# Substitutions in a nanobody against a stress-response A/B barrel protein

Our target was a stress-response A/B barrel domain-containing protein from Actinomycetes, possibly just one domain of it.

Target sequence: MTVHMGMLTLVETSTLADRESIRDGLEALVGVVPGLEKADVHFDLGLKDGNAALVFAMTFDSEESWRGYGAHPAHVAVIQERIAPVLASKSFVQIDGPLA

The site in question combined a helical stretch, including Arg67, Val76, Ile79 and Ile83, with strand residues such as Leu8, Phe56, Lys90 and Phe92, and the loop residues Ala71, Ala84 and Leu87.

Our binder was a nanobody, numbered sequentially along its chain rather than by an antibody scheme.

Starting sequence: QVQLVESGGGVVQTGDSLMLSCTVSGHISFIDKVGWFRQTPRKQREFVAAISIGDGSTIYGNSVKGRFTVSRDNAKNMVYLRMNSLKPEDTAVYFCAVFTPLADDPGDPYDYVYWGQGTQVTVSS

Modelled complex:
């Protein structure tokens, strides 16, 4: 299994509704994107200034499924409609899964 | 949706120059980079060059560095690939595509979307 994890930092004008929209969009990809088995999205607790706004972990059945995810039309729609308008920065990693 | 259309391909001689254009239309907000790839039959698409729409920074594939120049005209929503000192091994179908904001490898064709139909470049000996 391959887990694609990321932290997104959002612009200062972003709101809780923006984070919820991103989470809902990413979670909705399960059952739509081939090989995407799980989407875990969690918001930062706000315990320190400068933290990313949210973290996601997208669990794929294979590396090949993960390679098809980036350009999948449903994922691209989430990026363009929900993420890009409020995105300040990002950081990603791919690791062996599953996460516990 | 975003649409990309390549133009400017053709048949040229070894050592010639050629300029390709990529017209970008549709919902073009939030485009990070436009990239150029090329493909010959039975091979994967090879990264050629990319340019950031925001700051104009450029990235080149090793096989074309020093010979090709990518540029942009944001007012016209155009991206250009200037190909100098062309060689027979540059013969390919050339594609432009959009690198998404969440992508992380400008050289990986899997990080690009909205691929154009391609334009043929043929370099004769």
């Amino acid at each position: 299994m391959t887990v694609h994890m990321g932290m997104l930092t959002l612009v200062e004008t972003s709101t809780l509704a923006d984070r919820e929209s991103i989470r809902d969009g990413l979670e909705a990809l399960v059952g739509v994107v081939p090989g995407l088995e799980k989407a875990d999205v969690h918001f930062d607790l706000g315990l320190k200034d400068g933290n990313a706004a949210l973290v996601f972990a997208m669990t794929f059945d294979s590396e090949e499924s993960w390679r098809g995810y980036g350009a999948h039309p449903a994922h691209v729609a989430v990026i363009q409609e929900r993420i890009a308008p409020v995105l300040a920065s990002k950081s990603f990693v791919q690791i062996d899964g599953p996460l516990a | 949706q975003v649409q990309l259309v390549e133009s400017g391909g053709g048949v040229v001689q070894t050592g010639d120059s050629l300029m390709l254009s990529c017209t970008v239309s549709g919902h073009i907000s939030f485009i990070d980079k436009v990239g150029w790839f090329r493909q010959t039959p039975r091979k994967q698409r090879e990264f050629v060059a990319a340019i950031s729409i925001g700051d104009g920074s450029t990235i080149y594939g090793n096989s074309v560095k020093g010979r090709f120049t990518v540029s942009r005209d944001n007012a016209k929503n155009m991206v250009y690939l200037r190909m100098n000192s062309l060689k027979p091994e540059d013969t390919a179908v050339y594609f432009c595509a959009v690198f998404t904001p969440l992508a992380d490898d400008p050289g990986d064709p899997y990080d690009y979307v909205y691929w154009g139909q391609g334009t043929q470049v043929t370099v004769s000996s």

Every structure and binding effect here came from computation, and none from measurement. The starting design had no reliable pose on the target, and it served as our first running best.

## Round 1: V113S

Benchmarked against the running best, the V113S variant ranked lower for predicted binding. This put a small polar side chain in place of a hydrophobic one in CDR3. Neither version docked convincingly, so we had no contacts to explain the drop, and Val113 stayed.

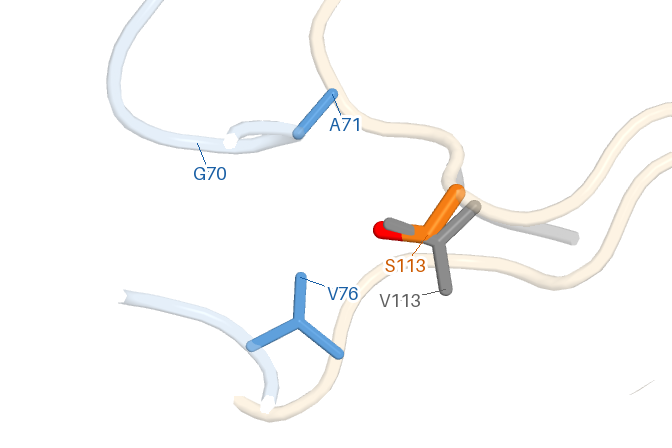
V113S near target Gly70, Ala71 and Val76, with the old side chain in gray, the new one in orange and target residues in blue. These views use one predicted model apiece and draw its polar contacts as dashes; only those that persist from model to model count as bonds in the text.

## Round 2: D104L+Y110L+Y114W

With D104L+Y110L+Y114W, recognition of the target was predicted to deteriorate. The substitutions removed a charge and a hydroxyl-bearing ring from CDR3 and enlarged another ring. The pose remained uncertain, and none was kept.

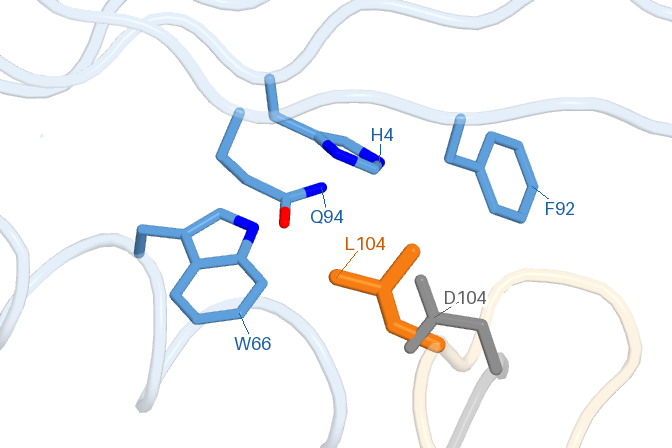
D104L with target His4, Trp66, Phe92 and Gln94.

## Round 3: F30I+L102P+A103V

Carrying F30I+L102P+A103V, the modelled complex appeared less stable than the running best. CDR1 lost an aromatic ring, while CDR3 took on a proline and a branched side chain, both restrictive for a backbone. Without a dependable pose we could not locate the cost, and the set was dropped.

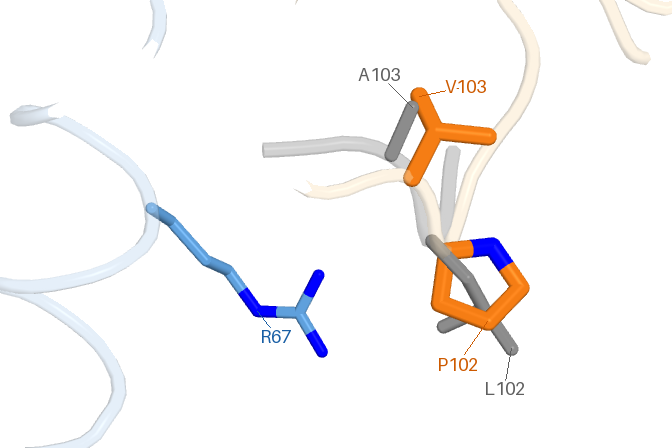
L102P and A103V with target Arg67, the old binder overlaid on the new pose.

## Round 4: V34I+A103F+Y110R

The V34I+A103F+Y110R variant ranked below the running best for predicted binding. It added bulk to CDR1 and CDR3, plus a positive charge to the latter. Again no trustworthy interface emerged to interpret, and the starting design stood.

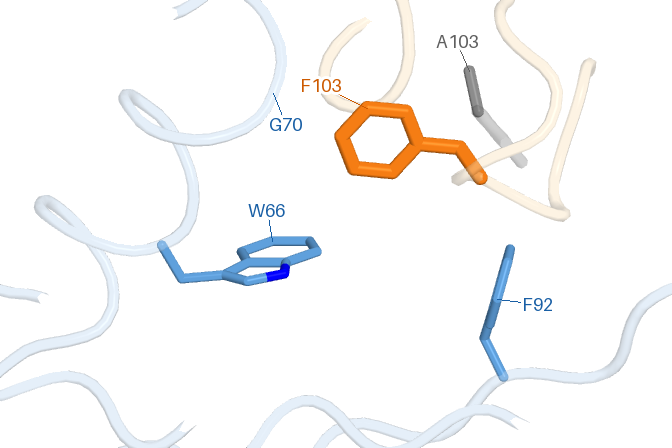
A103F with target Trp66, Gly70 and Phe92.

## Round 5: F30L+P101T+V113N

With F30L+P101T+V113N, predicted recognition declined. CDR1 traded its phenylalanine for leucine, and two CDR3 positions became polar. The nanobody still had no settled placement, so the decline went unexplained and the substitutions were discarded.

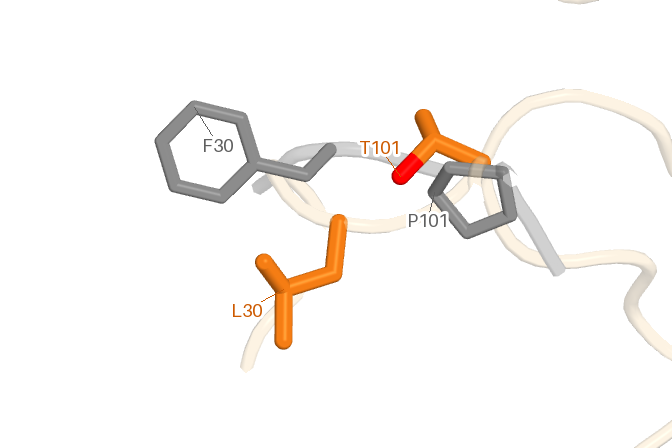
P101T and F30L, the old binder overlaid on the new pose, with no target residue near enough to draw.

## Round 6: P101V

Carrying P101V, the modelled complex appeared far more stable than the running best. Now we had a credible pose. In CDR3, Val101 packed against target Ala84 and Leu87, and its backbone hydrogen-bonded to target Lys90.

Why might that be? Proline constrains the backbone and has no amide hydrogen, so valine may have freed the loop to pair with the target's strand. Threonine should have offered similar freedom in round 5, though it came with other substitutions; valine's nonpolar fit plausibly mattered too. P101V became the running best.

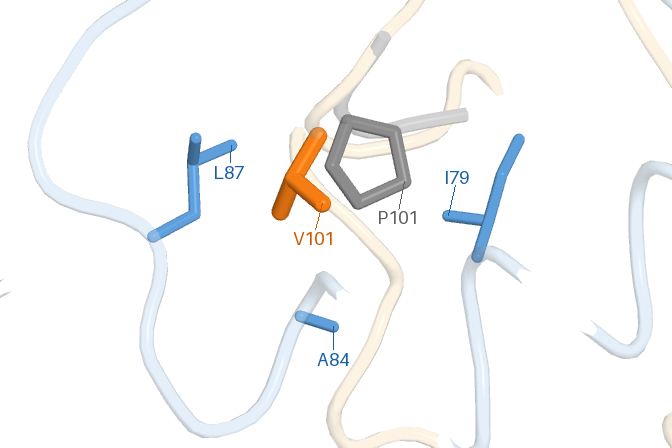
P101V with target Ile79, Ala84 and Leu87.

## Round 7: T100Y

Benchmarked against the running best, T100Y ranked far lower for predicted binding. Thr100, next door in CDR3, had only grazed target Ile79. With tyrosine the reliable pose vanished, perhaps because there was no room for a large ring. We kept threonine.

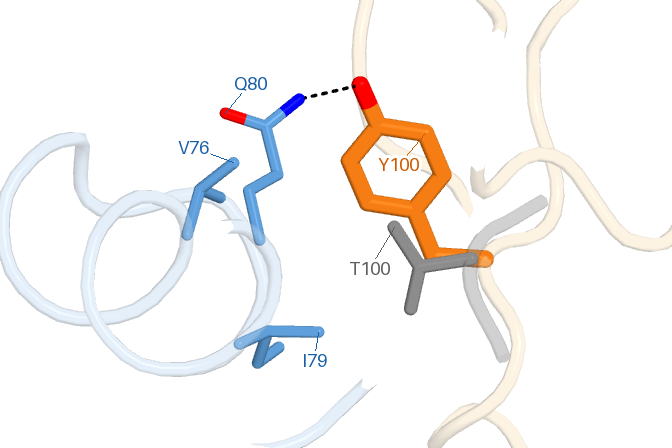
T100Y with target Val76, Ile79 and Gln80.

## Round 8: Y114P

With Y114P, recognition was predicted to worsen. Tyr114, at the end of CDR3, had rested on target Val76. Proline made no lasting contact, although the binder's Phe30 took up packing on Val76. The lost ring or the constrained backbone could have been responsible, and Tyr114 stayed.

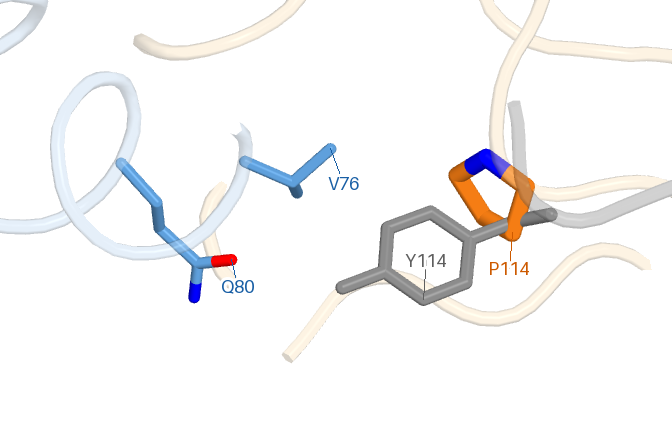
Y114P with target Val76 and Gln80.

## Round 9: S29F+V101L+L102M

Carrying S29F+V101L+L102M, the modelled complex appeared about as stable as the running best. In CDR1, Phe29 merely brushed target Ala84, as serine had. Leu101 kept Ala84 and the backbone bond to Lys90 but lost Leu87. Met102, like leucine, packed against target Ile79, Ile83 and Phe92, while exchanging Lys90 for Leu8. A tie like this could hide offsetting effects. The set was not adopted.

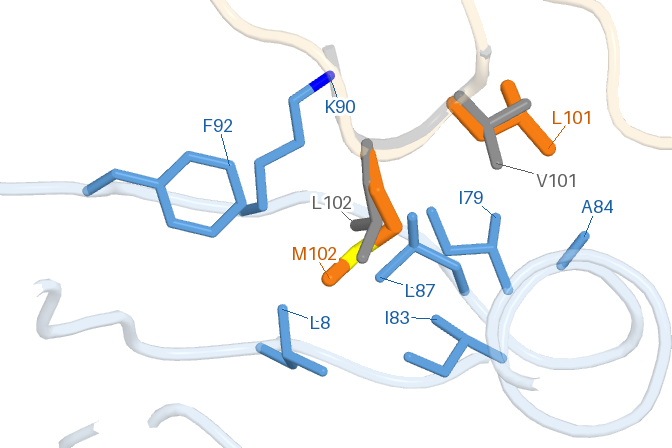
L102M and V101L with target Leu8, Ile79, Ile83, Ala84, Leu87, Lys90 and Phe92.

## Round 10: D55S

The D55S variant ranked about level with the running best for predicted binding. Neither side chain at this CDR2 position engaged the target steadily, which probably explained why removing the charge mattered so little. Asp55 remained.

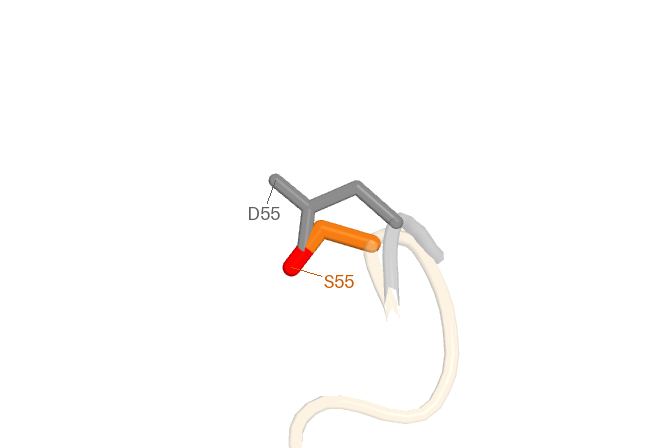
D55S, with no target residue near enough to draw.

## Round 11: S29V+V101R+V113Q

With S29V+V101R+V113Q, predicted recognition deteriorated sharply. The pose became unreliable, taking with it Val101's contacts and Val113's packing on target Ala71 and Val76. Charged or polar groups would suit those nonpolar patches poorly, but we could not apportion the loss among the substitutions. None went forward.

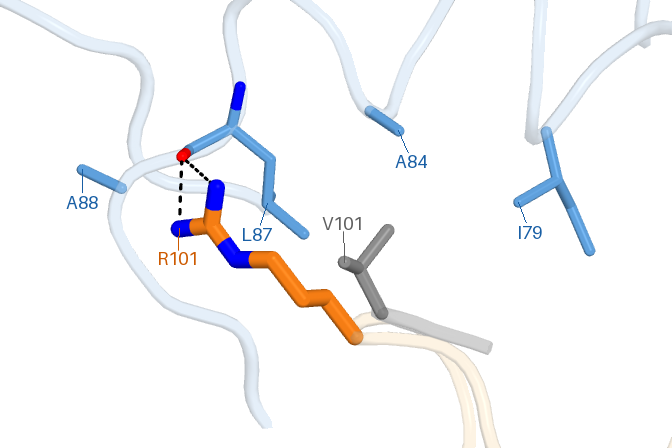
V101R with target Ile79, Ala84, Leu87 and Ala88.

## Round 12: T100I+V113I+Y114F

Carrying T100I+V113I+Y114F, the modelled complex appeared far less stable than the running best. These CDR3 substitutions looked mild, yet the binder lost its defined position against target Ala71, Val76 and Ile79. The isoleucines may have crowded the helix, though no substitution was tested alone here. The running best was unchanged.

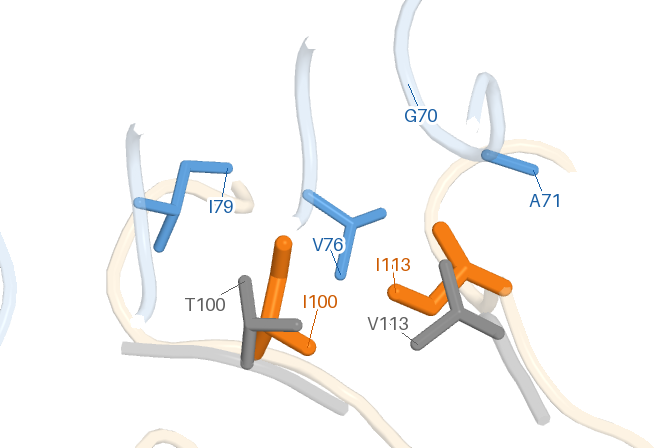
V113I and T100I with target Gly70, Ala71, Val76 and Ile79.

## Round 13: Y114Q

Benchmarked against the running best, Y114Q ranked about equally for predicted binding. Like proline, glutamine gave up target Val76, and the binder's Phe30 stepped in. So the ring seemed dispensable, and proline's penalty more likely came from its backbone. With nothing gained, Tyr114 stayed.

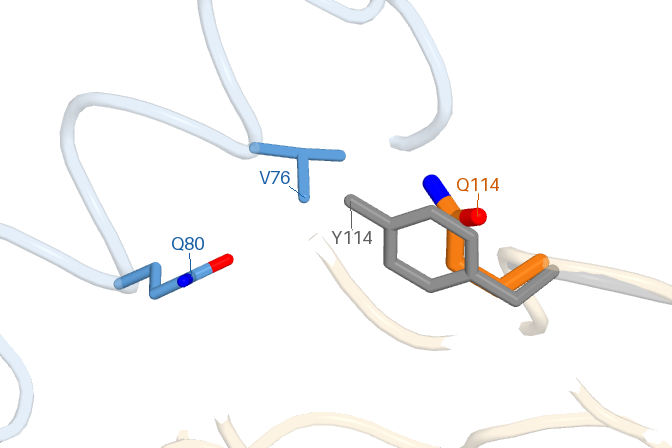
Y114Q with target Val76 and Gln80.

## Round 14: L102W

With L102W, recognition was predicted to weaken. Tryptophan retained target Ile79, Ile83 and Phe92 and let go of Lys90. It also reached Leu8, Phe56 and His75, hydrogen-bonding to the histidine. The extra contacts did not explain the result; perhaps the rigid ring strained this pocket between helix and strands. It was not kept.

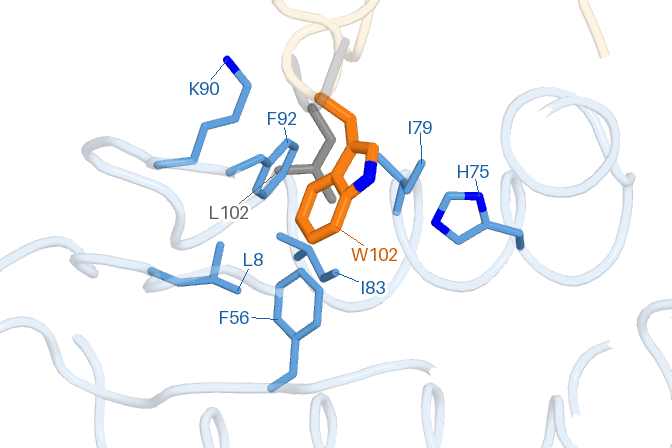
L102W with target Leu8, Phe56, His75, Ile79, Ile83, Lys90 and Phe92.

## Round 15: L102M

Carrying L102M alone, the modelled complex appeared more stable than the running best. Methionine gave up leucine's contact with target Lys90, held Ile79, Ile83 and Phe92, and reached Leu8. Its slim, flexible chain probably entered the hydrophobic pocket without tryptophan's bulk. By inference, its companions in round 9 had masked this benefit. L102M joined P101V in the running best.

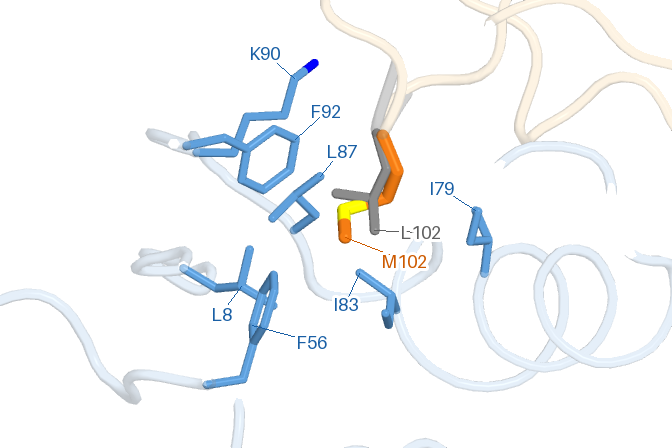
L102M with target Leu8, Phe56, Ile79, Ile83, Leu87, Lys90 and Phe92.

## Round 16: T100M

The T100M variant ranked below the running best for predicted binding. Where threonine had skimmed target Ile79, methionine packed against it and Val76, and the binder's Tyr114 gained a hydrogen bond to target Gln80. Those gains did not account for the drop. Still, every larger residue tried at 100 had accompanied a loss, suggesting limited room. Thr100 stayed.

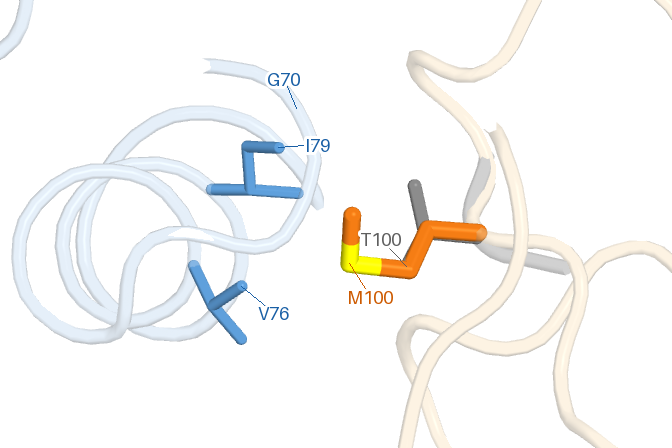
T100M with target Gly70, Val76 and Ile79.

## Round 17: D32E+D104Q+Y110R

With D32E+D104Q+Y110R, recognition was predicted to improve. In CDR1, Asp32 had made no stable contact, whereas the longer Glu32 formed a salt bridge with target Lys90. In CDR3, Gln104 preserved the packing on target Phe92 and added a hydrogen bond to Gln94. Arg110 lay against target Arg67 as tyrosine had, now bringing like charges together.

Elsewhere, the binder's Met102 reached target Phe56, while its Ala103 lost a backbone hydrogen bond to Lys90. The new polar contacts were plausible contributors, but no single substitution could claim the gain. All three entered the running best.

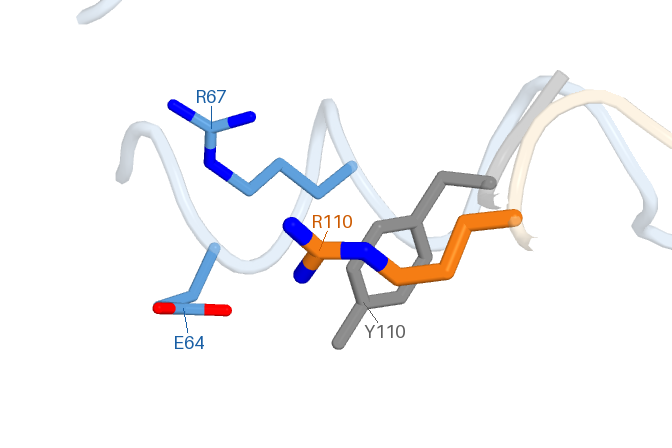
Y110R with target Glu64 and Arg67.

## Round 18: R110Q

Carrying R110Q, the modelled complex appeared less stable than the running best. Glutamine removed the like-charge pairing but made only glancing contact with target Arg67. Arginines can stack their flat ends together, so the packing may have outweighed any repulsion. Arg110 stayed, although we never compared it with tyrosine in isolation.

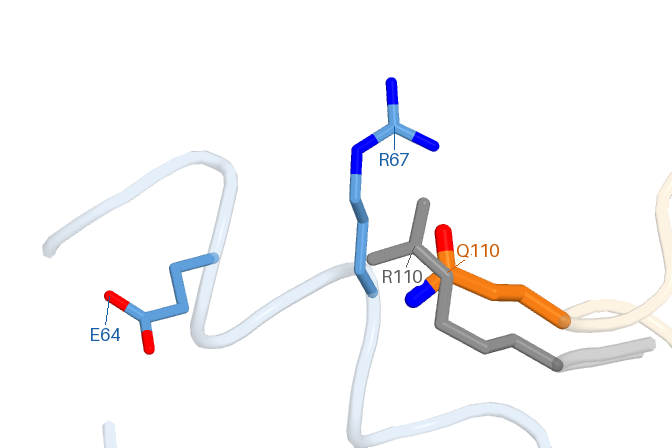
R110Q with target Glu64 and Arg67.

## The resulting design

The overall best came from round 17 and carried D32E+P101V+L102M+D104Q+Y110R. It ranked far above the start for predicted binding, with a confidently modelled interface.

Final sequence: QVQLVESGGGVVQTGDSLMLSCTVSGHISFIEKVGWFRQTPRKQREFVAAISIGDGSTIYGNSVKGRFTVSRDNAKNMVYLRMNSLKPEDTAVYFCAVFTVMAQDPGDPRDYVYWGQGTQVTVSS

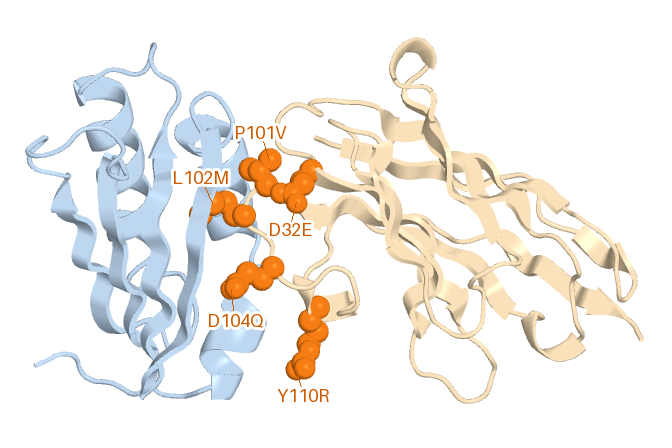
The whole final complex, with the target in pale blue, the binder in pale orange and side chains that differ from the start as orange spheres.

## What this target wanted from a binder

The predictions favored an interface led by CDR3. At its center were a compact hydrophobic valine at 101, against target Ala84 and Leu87 with a backbone bond to Lys90, and a flexible methionine at 102, among target Leu8, Phe56, Ile79, Ile83 and Phe92.

Around that core, they favored a set comprising an acid at 32 long enough to reach target Lys90, an amide at 104 for Gln94, and arginine at 110 against Arg67. The binder's Val113 covered target Ala71, while its Gln1 and Phe30 met Gln80. Tyr114 rested on Val76, though glutamine served about as well.

The predictions argued against enlarging Thr100, against tryptophan at 102, and against proline at 101 or 114. Arginine at 101 and polar residues at 113 also fared poorly, on less direct evidence. Throughout, fit seemed to matter more than simply adding contacts.